The binder covers a patch of β-strands, along with nearby loops and a little helix, on a YbgC/FadM family acyl-CoA thioesterase from Pseudomonadota. It is a nanobody, numbered sequentially along its chain rather than by an antibody scheme. Every structure and effect described here is predicted, and none rests on a binding measurement.

Target sequence: MHKNFFHNVKVYYEDTDAGGIVYYANYLKFLERARTEALVTLGFNNKKIKNDFEAQIIVKSCNIEYKISAHLEDELTIRSFVKSITKTSFFMNQFIKRGEDLIVEAKVHLVFVNKEGKPMKIPDTLFQDFKPYFCDTIKL

Starting nanobody: EVKLVESGGGLVQPGGSLRLSCAASGSLSSLFAVGWYRQTPGKQRDLVADITNNRATWYGDSVKGRFTISRDNTKNTVYLQMNSLKPEDTAVYYCYGFDRRNNDYWGQGTQVTVSS

At the start, the nanobody's Phe32, Thr52, Trp58 and Phe98 gather around the target's Phe6. CDR2 also reaches the target's Asn8, Thr77, Arg79 and the stretch from Lys97 to Glu100, while CDR3 meets Lys3 and Thr41. Each mutant is compared with the baseline, the best design up to that point.

## Mutant 1: Ala56Ser

With Ala56Ser in CDR2, predicted affinity falls. Serine keeps alanine's contact with the target's Thr77 and adds hydrogen bonding to Arg79, and the binder's Trp58 reaches Phe81. However, the binder's Phe32 leaves the target's His7, and Trp58 leaves Phe6. The new polar bonding may not repay that rearrangement.

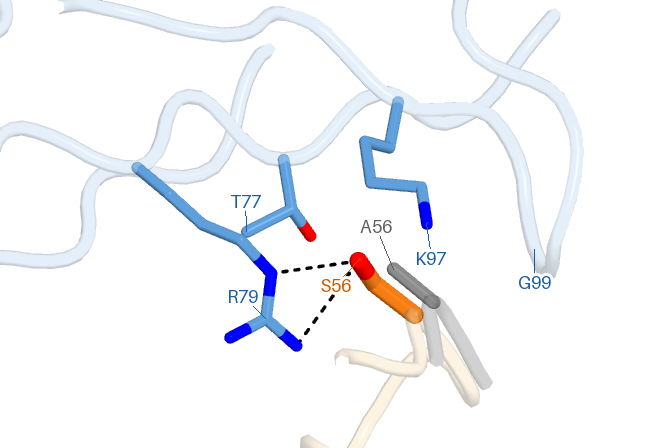
Ala56Ser near the target's Thr77 and Arg79, with the old side chain gray, the new one orange and target residues blue. These views use one predicted model apiece and draw its polar contacts as dashes; a bond that most other predictions lack is treated as absent in the text.

## Mutant 2: Asn54Tyr

Asn54Tyr, also in CDR2, is expected to give a stronger binder. Asparagine touches and hydrogen-bonds to the target's Asn8. Tyrosine gives up the bond but lies against Asn8, Glu75 and Leu76, and covering this wider surface is probably worth more. Tyr54 joins the baseline.

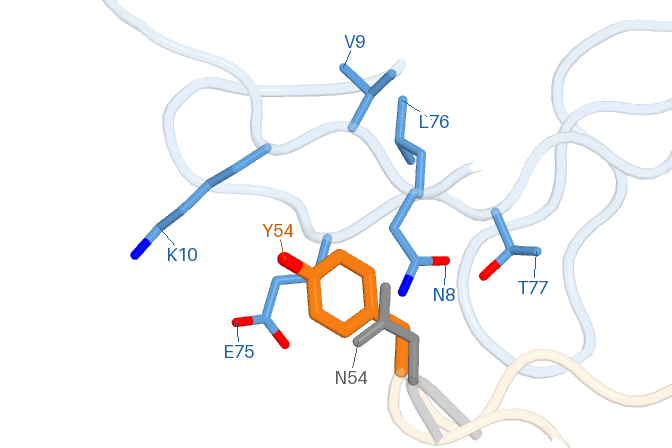
Asn54Tyr beside the target's Asn8, Glu75 and Leu76.

## Mutant 3: Thr57Asp

Predicted affinity falls sharply with Thr57Asp in CDR2. Threonine uses its backbone to hydrogen-bond to the target's Lys97 and to the backbone of Gly99. Aspartate keeps the Lys97 bond and adds a salt bridge there, but loses Gly99. The binder's Phe32 and Trp58 also slip off His7 and Phe6, respectively. A negative charge near the target's Glu100 may unsettle the backbone pairing.

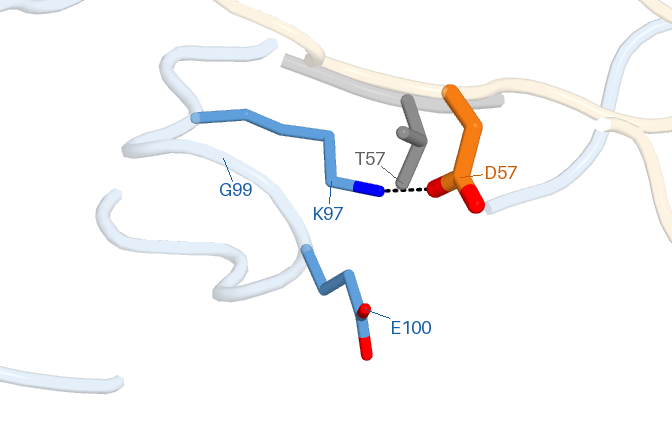
Thr57Asp with the target's Lys97, Gly99 and Glu100.

## Mutant 4: Asp50Gly

The CDR2 substitution Asp50Gly is expected to make a weaker binder. Aspartate forms a salt bridge with the target's Arg79, whereas glycine holds no lasting contact. The binder's Tyr54 also loses Leu76, although Thr57 gains Glu100. Losing the charge pair is the likeliest cause, perhaps compounded by glycine's flexibility.

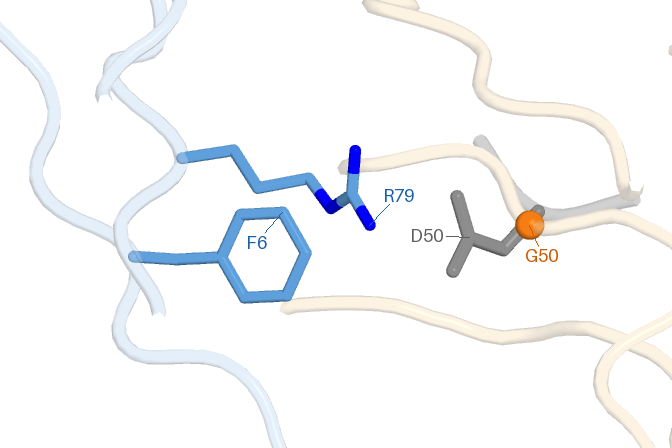
Asp50Gly with the target's Phe6 and Arg79.

## Mutant 5: Phe32Ile

Phe32Ile in CDR1 raises predicted affinity. Phenylalanine spans the target's Phe6, His7 and Asn8. Isoleucine touches only Phe6, but the binder's neighboring Ala33 now meets that ring too. The smaller hydrophobic side chain may let the loop settle closer around Phe6. Ile32 is carried forward.

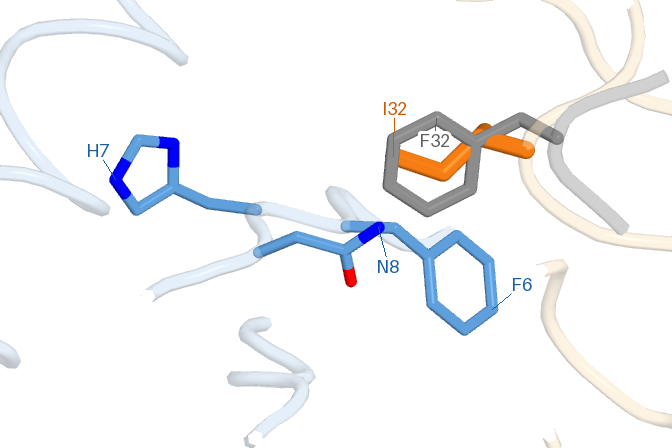
Phe32Ile next to the target's Phe6, His7 and Asn8.

## Mutant 6: Tyr54Gly

Tyr54Gly is expected to be a much weaker binder. The mutant cannot be placed reliably on the target, so its contacts are unknown. Glycine has no side chain to replace tyrosine against the target's Asn8, Glu75 and Leu76, and it may also loosen CDR2.

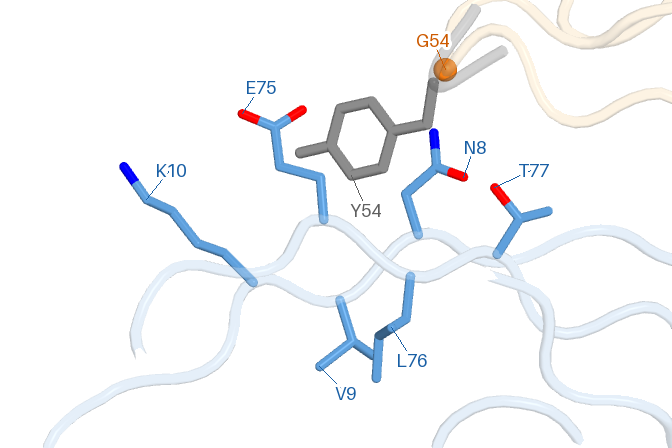
Tyr54Gly with the target's Asn8, Glu75 and Leu76.

## Mutant 7: Ala33Tyr and Tyr54Thr

Combining Ala33Tyr with Tyr54Thr lowers predicted affinity steeply. No dependable binding arrangement emerges. A tyrosine could crowd the place where Ala33 meets the target's Phe6, and threonine may be too short to cover Asn8, Glu75 and Leu76. Either substitution, or both, could be responsible.

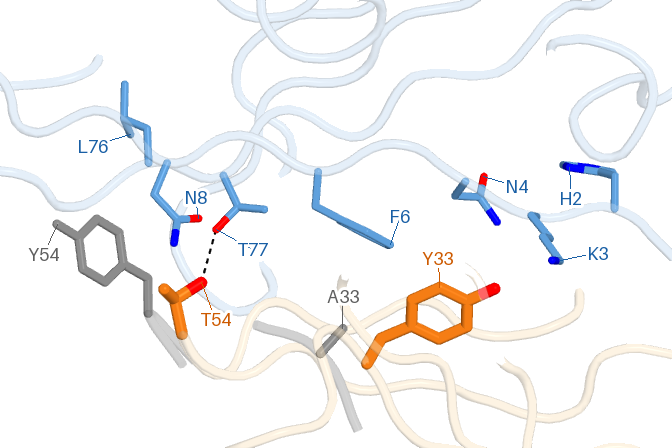
Ala33Tyr and Tyr54Thr with the target's Phe6, Asn8 and Leu76.

## Mutant 8: Tyr54Lys

Tyr54Lys leaves predicted affinity about level. Lysine retains the target's Asn8 and Glu75 but not Leu76. Elsewhere, the nanobody framework gains contacts with the target's Met1 and Asn4, while the binder's Ile32, Ala56 and Asn102 lose Phe6, Thr77 and Tyr133, respectively. A long side chain seems able to stand in for the ring, although these shifts blur the comparison. The baseline keeps Tyr54.

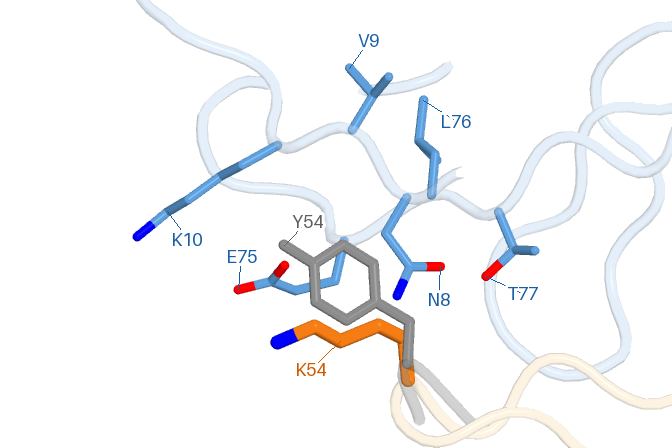
Tyr54Lys beside the target's Asn8, Glu75 and Leu76.

## Mutant 9: Thr57Lys

With Thr57Lys, the nanobody is expected to bind about as well as the baseline. Lysine preserves the backbone bonds to the target's Lys97 and Gly99, and rests against Glu100 in a salt bridge, while the binder's Ala56 loses Thr77. The backbone pairing appears to matter more than an added charge pair, which may be worth little in competition with water. Thr57 stays.

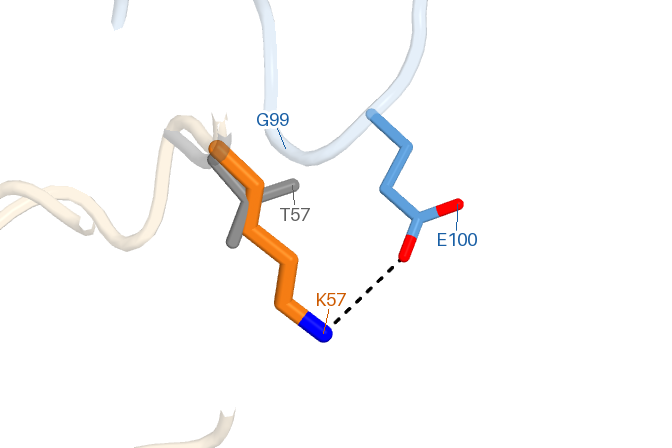
Thr57Lys near the target's Gly99 and Glu100.

## Mutant 10: Ala33Glu and Ala56His

The mutant carrying Ala33Glu and Ala56His is expected to bind far more weakly. Its position on the target is uncertain. In the baseline, these alanines sit against the target's Phe6 and Thr77, respectively. A charge beside the aromatic ring and added bulk beside the threonine are both plausible problems, but their effects cannot be separated.

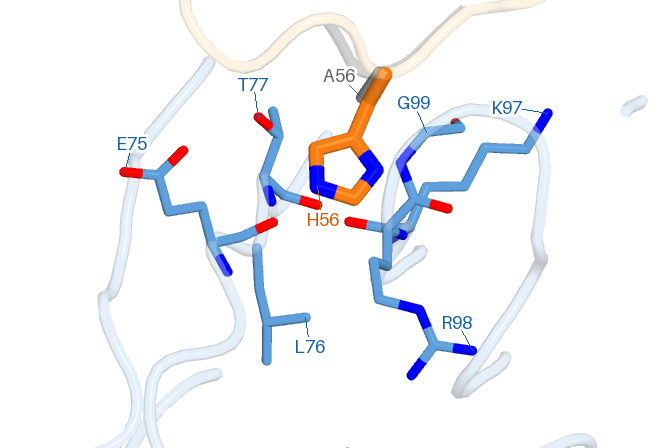
Ala56His, laid onto the baseline's pose, near the target's Thr77, Lys97 and Gly99.

## Mutant 11: Asp104Asn

Predicted affinity is essentially unchanged by Asp104Asn in CDR3. The salt bridge with the target's Lys3 becomes a simple contact. The binder's Phe98 gains Phe5, and Ala56 loses Thr77. This charge pair looks dispensable when a similarly shaped side chain remains, but the baseline retains Asp104.

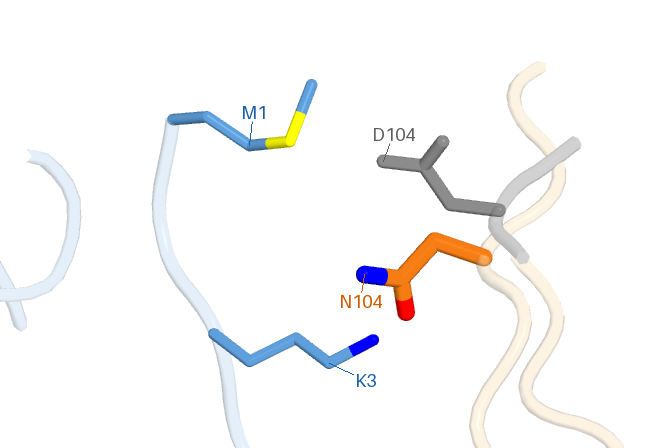
Asp104Asn with the target's Met1 and Lys3.

## Mutant 12: Thr52Leu and Thr57Asn

Thr52Leu and Thr57Asn together bring a large fall in predicted affinity. The model finds no convincing placement for this CDR2 mutant. In the baseline, Thr52 fits against the target's Phe6 and Thr77 and hydrogen-bonds to the latter, which leucine's larger, hydroxyl-free side chain could not do. Asparagine might disturb the backbone bonds from position 57 to Lys97 and Gly99. Neither can be singled out.

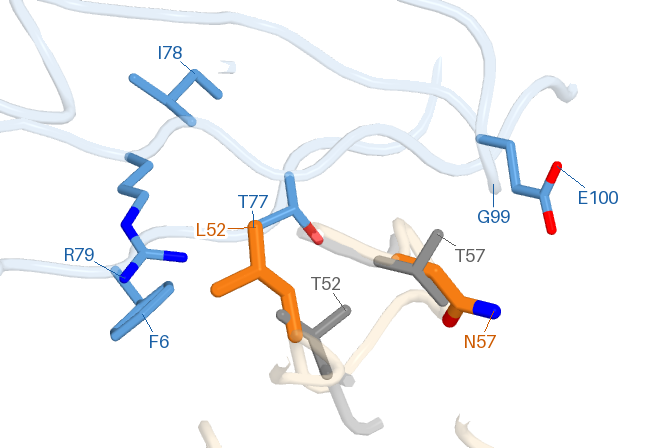
Thr52Leu and Thr57Asn, laid onto the baseline's pose, with the target's Phe6, Thr77, Gly99 and Glu100.

## Mutant 13: Tyr59Phe

Tyr59Phe in CDR2 makes no appreciable difference to predicted affinity. Tyrosine only grazes the target's Glu100 and Lys139, and phenylalanine just brushes Lys139. The hydroxyl apparently contributes little at this margin of the interface, and the substitution is not kept.

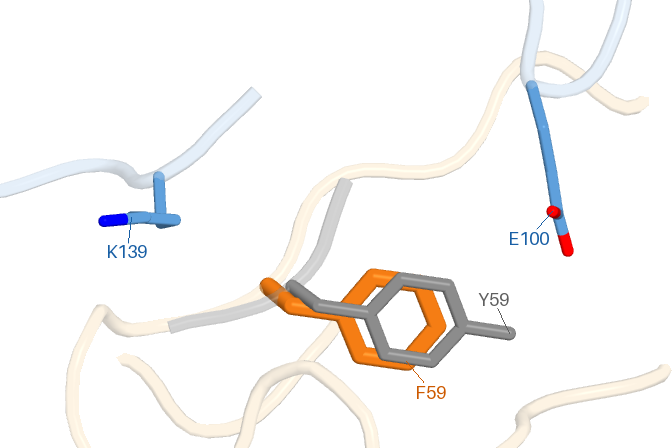
Tyr59Phe near the target's Glu100 and Lys139.

## Mutant 14: Ala56Leu

Ala56Leu is expected to produce a far weaker binder. Alanine's methyl group nestles against the target's Thr77, whereas the leucine mutant has no trustworthy docked arrangement. Taken with the serine result, and consistent with the mutant containing histidine, this suggests a tight spot best suited to a very small nonpolar side chain.

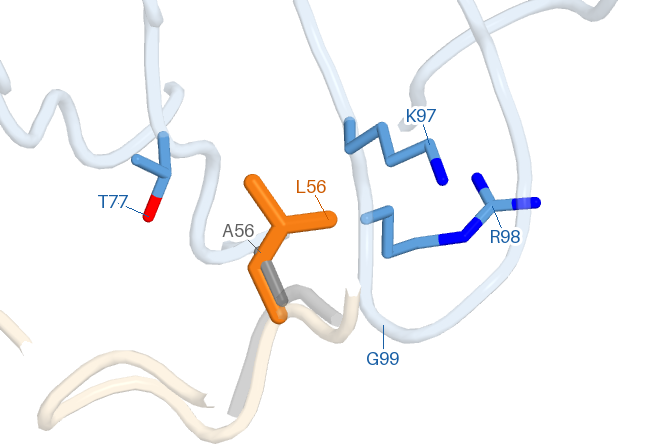
Ala56Leu, laid onto the baseline's pose, beside the target's Thr77, Lys97 and Gly99.

## Mutant 15: Trp58Phe

Predicted affinity drops with Trp58Phe in CDR2. Both rings touch the target's Phe6, Thr77, Arg79, Lys97 and Leu140, so the contacts alone do not explain the loss. Tryptophan's larger face may cover these residues more fully, or interact better with the positively charged ones.

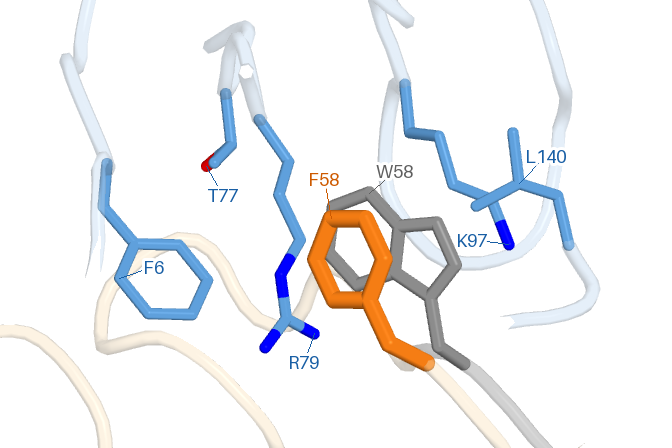
Trp58Phe among the target's Phe6, Thr77, Arg79, Lys97 and Leu140.

## Mutant 16: Arg55His and Tyr59Phe

Arg55His paired with Tyr59Phe holds predicted affinity roughly steady. Arginine and histidine at position 55 both only skim the target's Gly99, and Phe59 makes a glancing contact with Glu100 rather than Lys139. As Tyr59Phe alone is neutral, Arg55His probably matters little too. Neither enters the baseline.

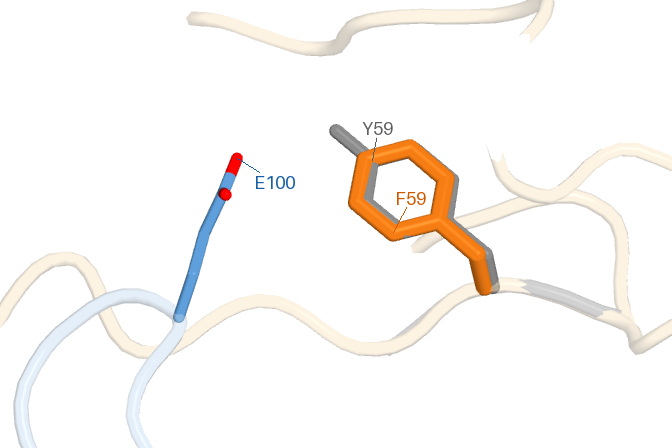
Tyr59Phe near the target's Glu100.

## Mutant 17: Ala33Val and Phe98Gln

With Ala33Val in CDR1 and Phe98Gln in CDR3, predicted affinity rises. Both positions stay in contact with the target's Phe6, and glutamine adds a hydrogen bond to the backbone of Asn4. The binder's Ile32 gains Asn8, while Asn102 loses its bond to Tyr133. Valine may fit more snugly against Phe6, and glutamine may anchor CDR3, but their separate contributions are unknown. Both are carried forward.

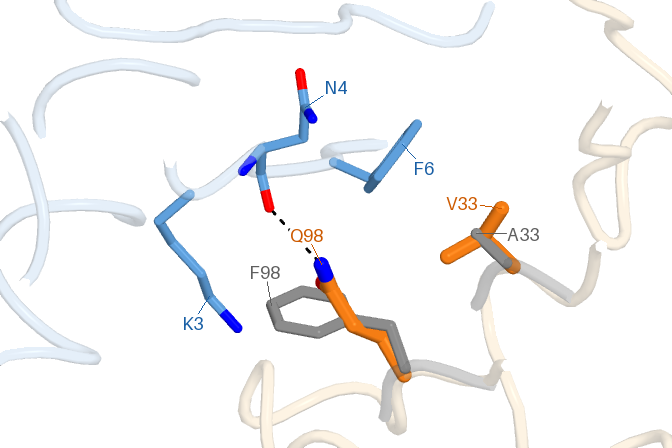
Ala33Val and Phe98Gln with the target's Lys3, Asn4 and Phe6.

## Mutant 18: Tyr54Asp

Tyr54Asp is expected to be a weaker binder. Aspartate hydrogen-bonds to the target's Asn8, but gives up tyrosine's broad contact and puts a negative charge close to Glu75. The binder's Trp58 loses Thr77, and Asn102 trades Thr41 for a bond to Tyr133. Reduced coverage and charge repulsion probably both contribute, so Tyr54 stays.

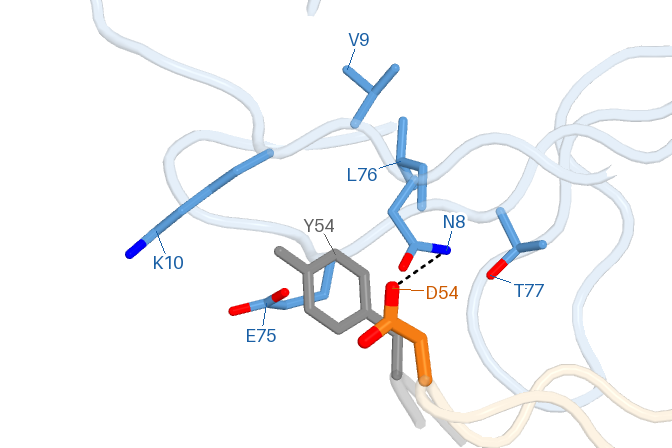
Tyr54Asp beside the target's Asn8, Glu75 and Leu76.

## The resulting design

The best design is mutant 17, which carries Phe32Ile, Ala33Val, Asn54Tyr and Phe98Gln. It is expected to be a much stronger binder than the starting nanobody, and its interface is modelled with confidence.

Final nanobody: EVKLVESGGGLVQPGGSLRLSCAASGSLSSLIVVGWYRQTPGKQRDLVADITNYRATWYGDSVKGRFTISRDNTKNTVYLQMNSLKPEDTAVYYCYGQDRRNNDYWGQGTQVTVSS

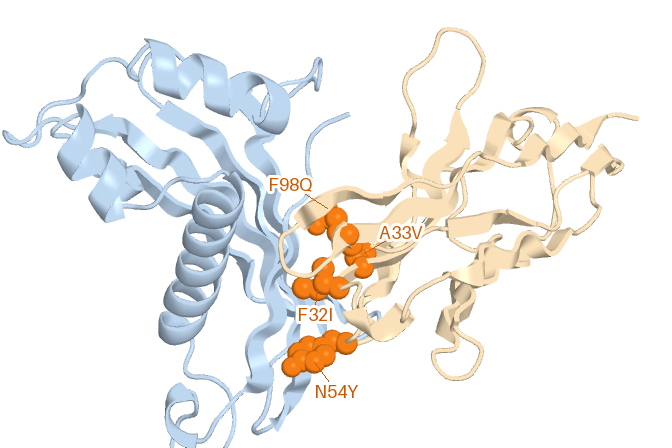
The whole final complex, with the target pale blue, the binder pale orange and the side chains that differ from the start as orange spheres.

## What this target wants

Around the target's Phe6, the predictions favor compact hydrophobic side chains: isoleucine at binder position 32 and valine at 33, the latter tested only together with Gln98, which bonds to the target's Asn4 backbone. Tyrosine or glutamate at 33 appears only in double mutants with much lower predicted affinity, so both remain suspect.

In CDR2, they favor Asp50 opposite the target's Arg79, a small alanine at 56 against Thr77, and tryptophan at 58 across Thr77, Arg79 and Lys97. Thr52 touches Phe6 and hydrogen-bonds to Thr77, although its importance is not tested alone. Position 54 does best with a side chain long enough to lie along Asn8 and Glu75, either tyrosine or lysine. Position 57 should preserve its backbone bonds to Lys97 and Gly99, as threonine and lysine do. Binder positions 55, 59 and 104 tolerate the conservative substitutions tried.

The predictions argue against glycine at 50 or 54, anything bulkier than alanine at 56, a smaller ring at 58, and aspartate at 54 or 57, near the target's Glu75 and Glu100. On this surface, they reward close fit and intact backbone pairing more consistently than an extra salt bridge or hydrogen bond.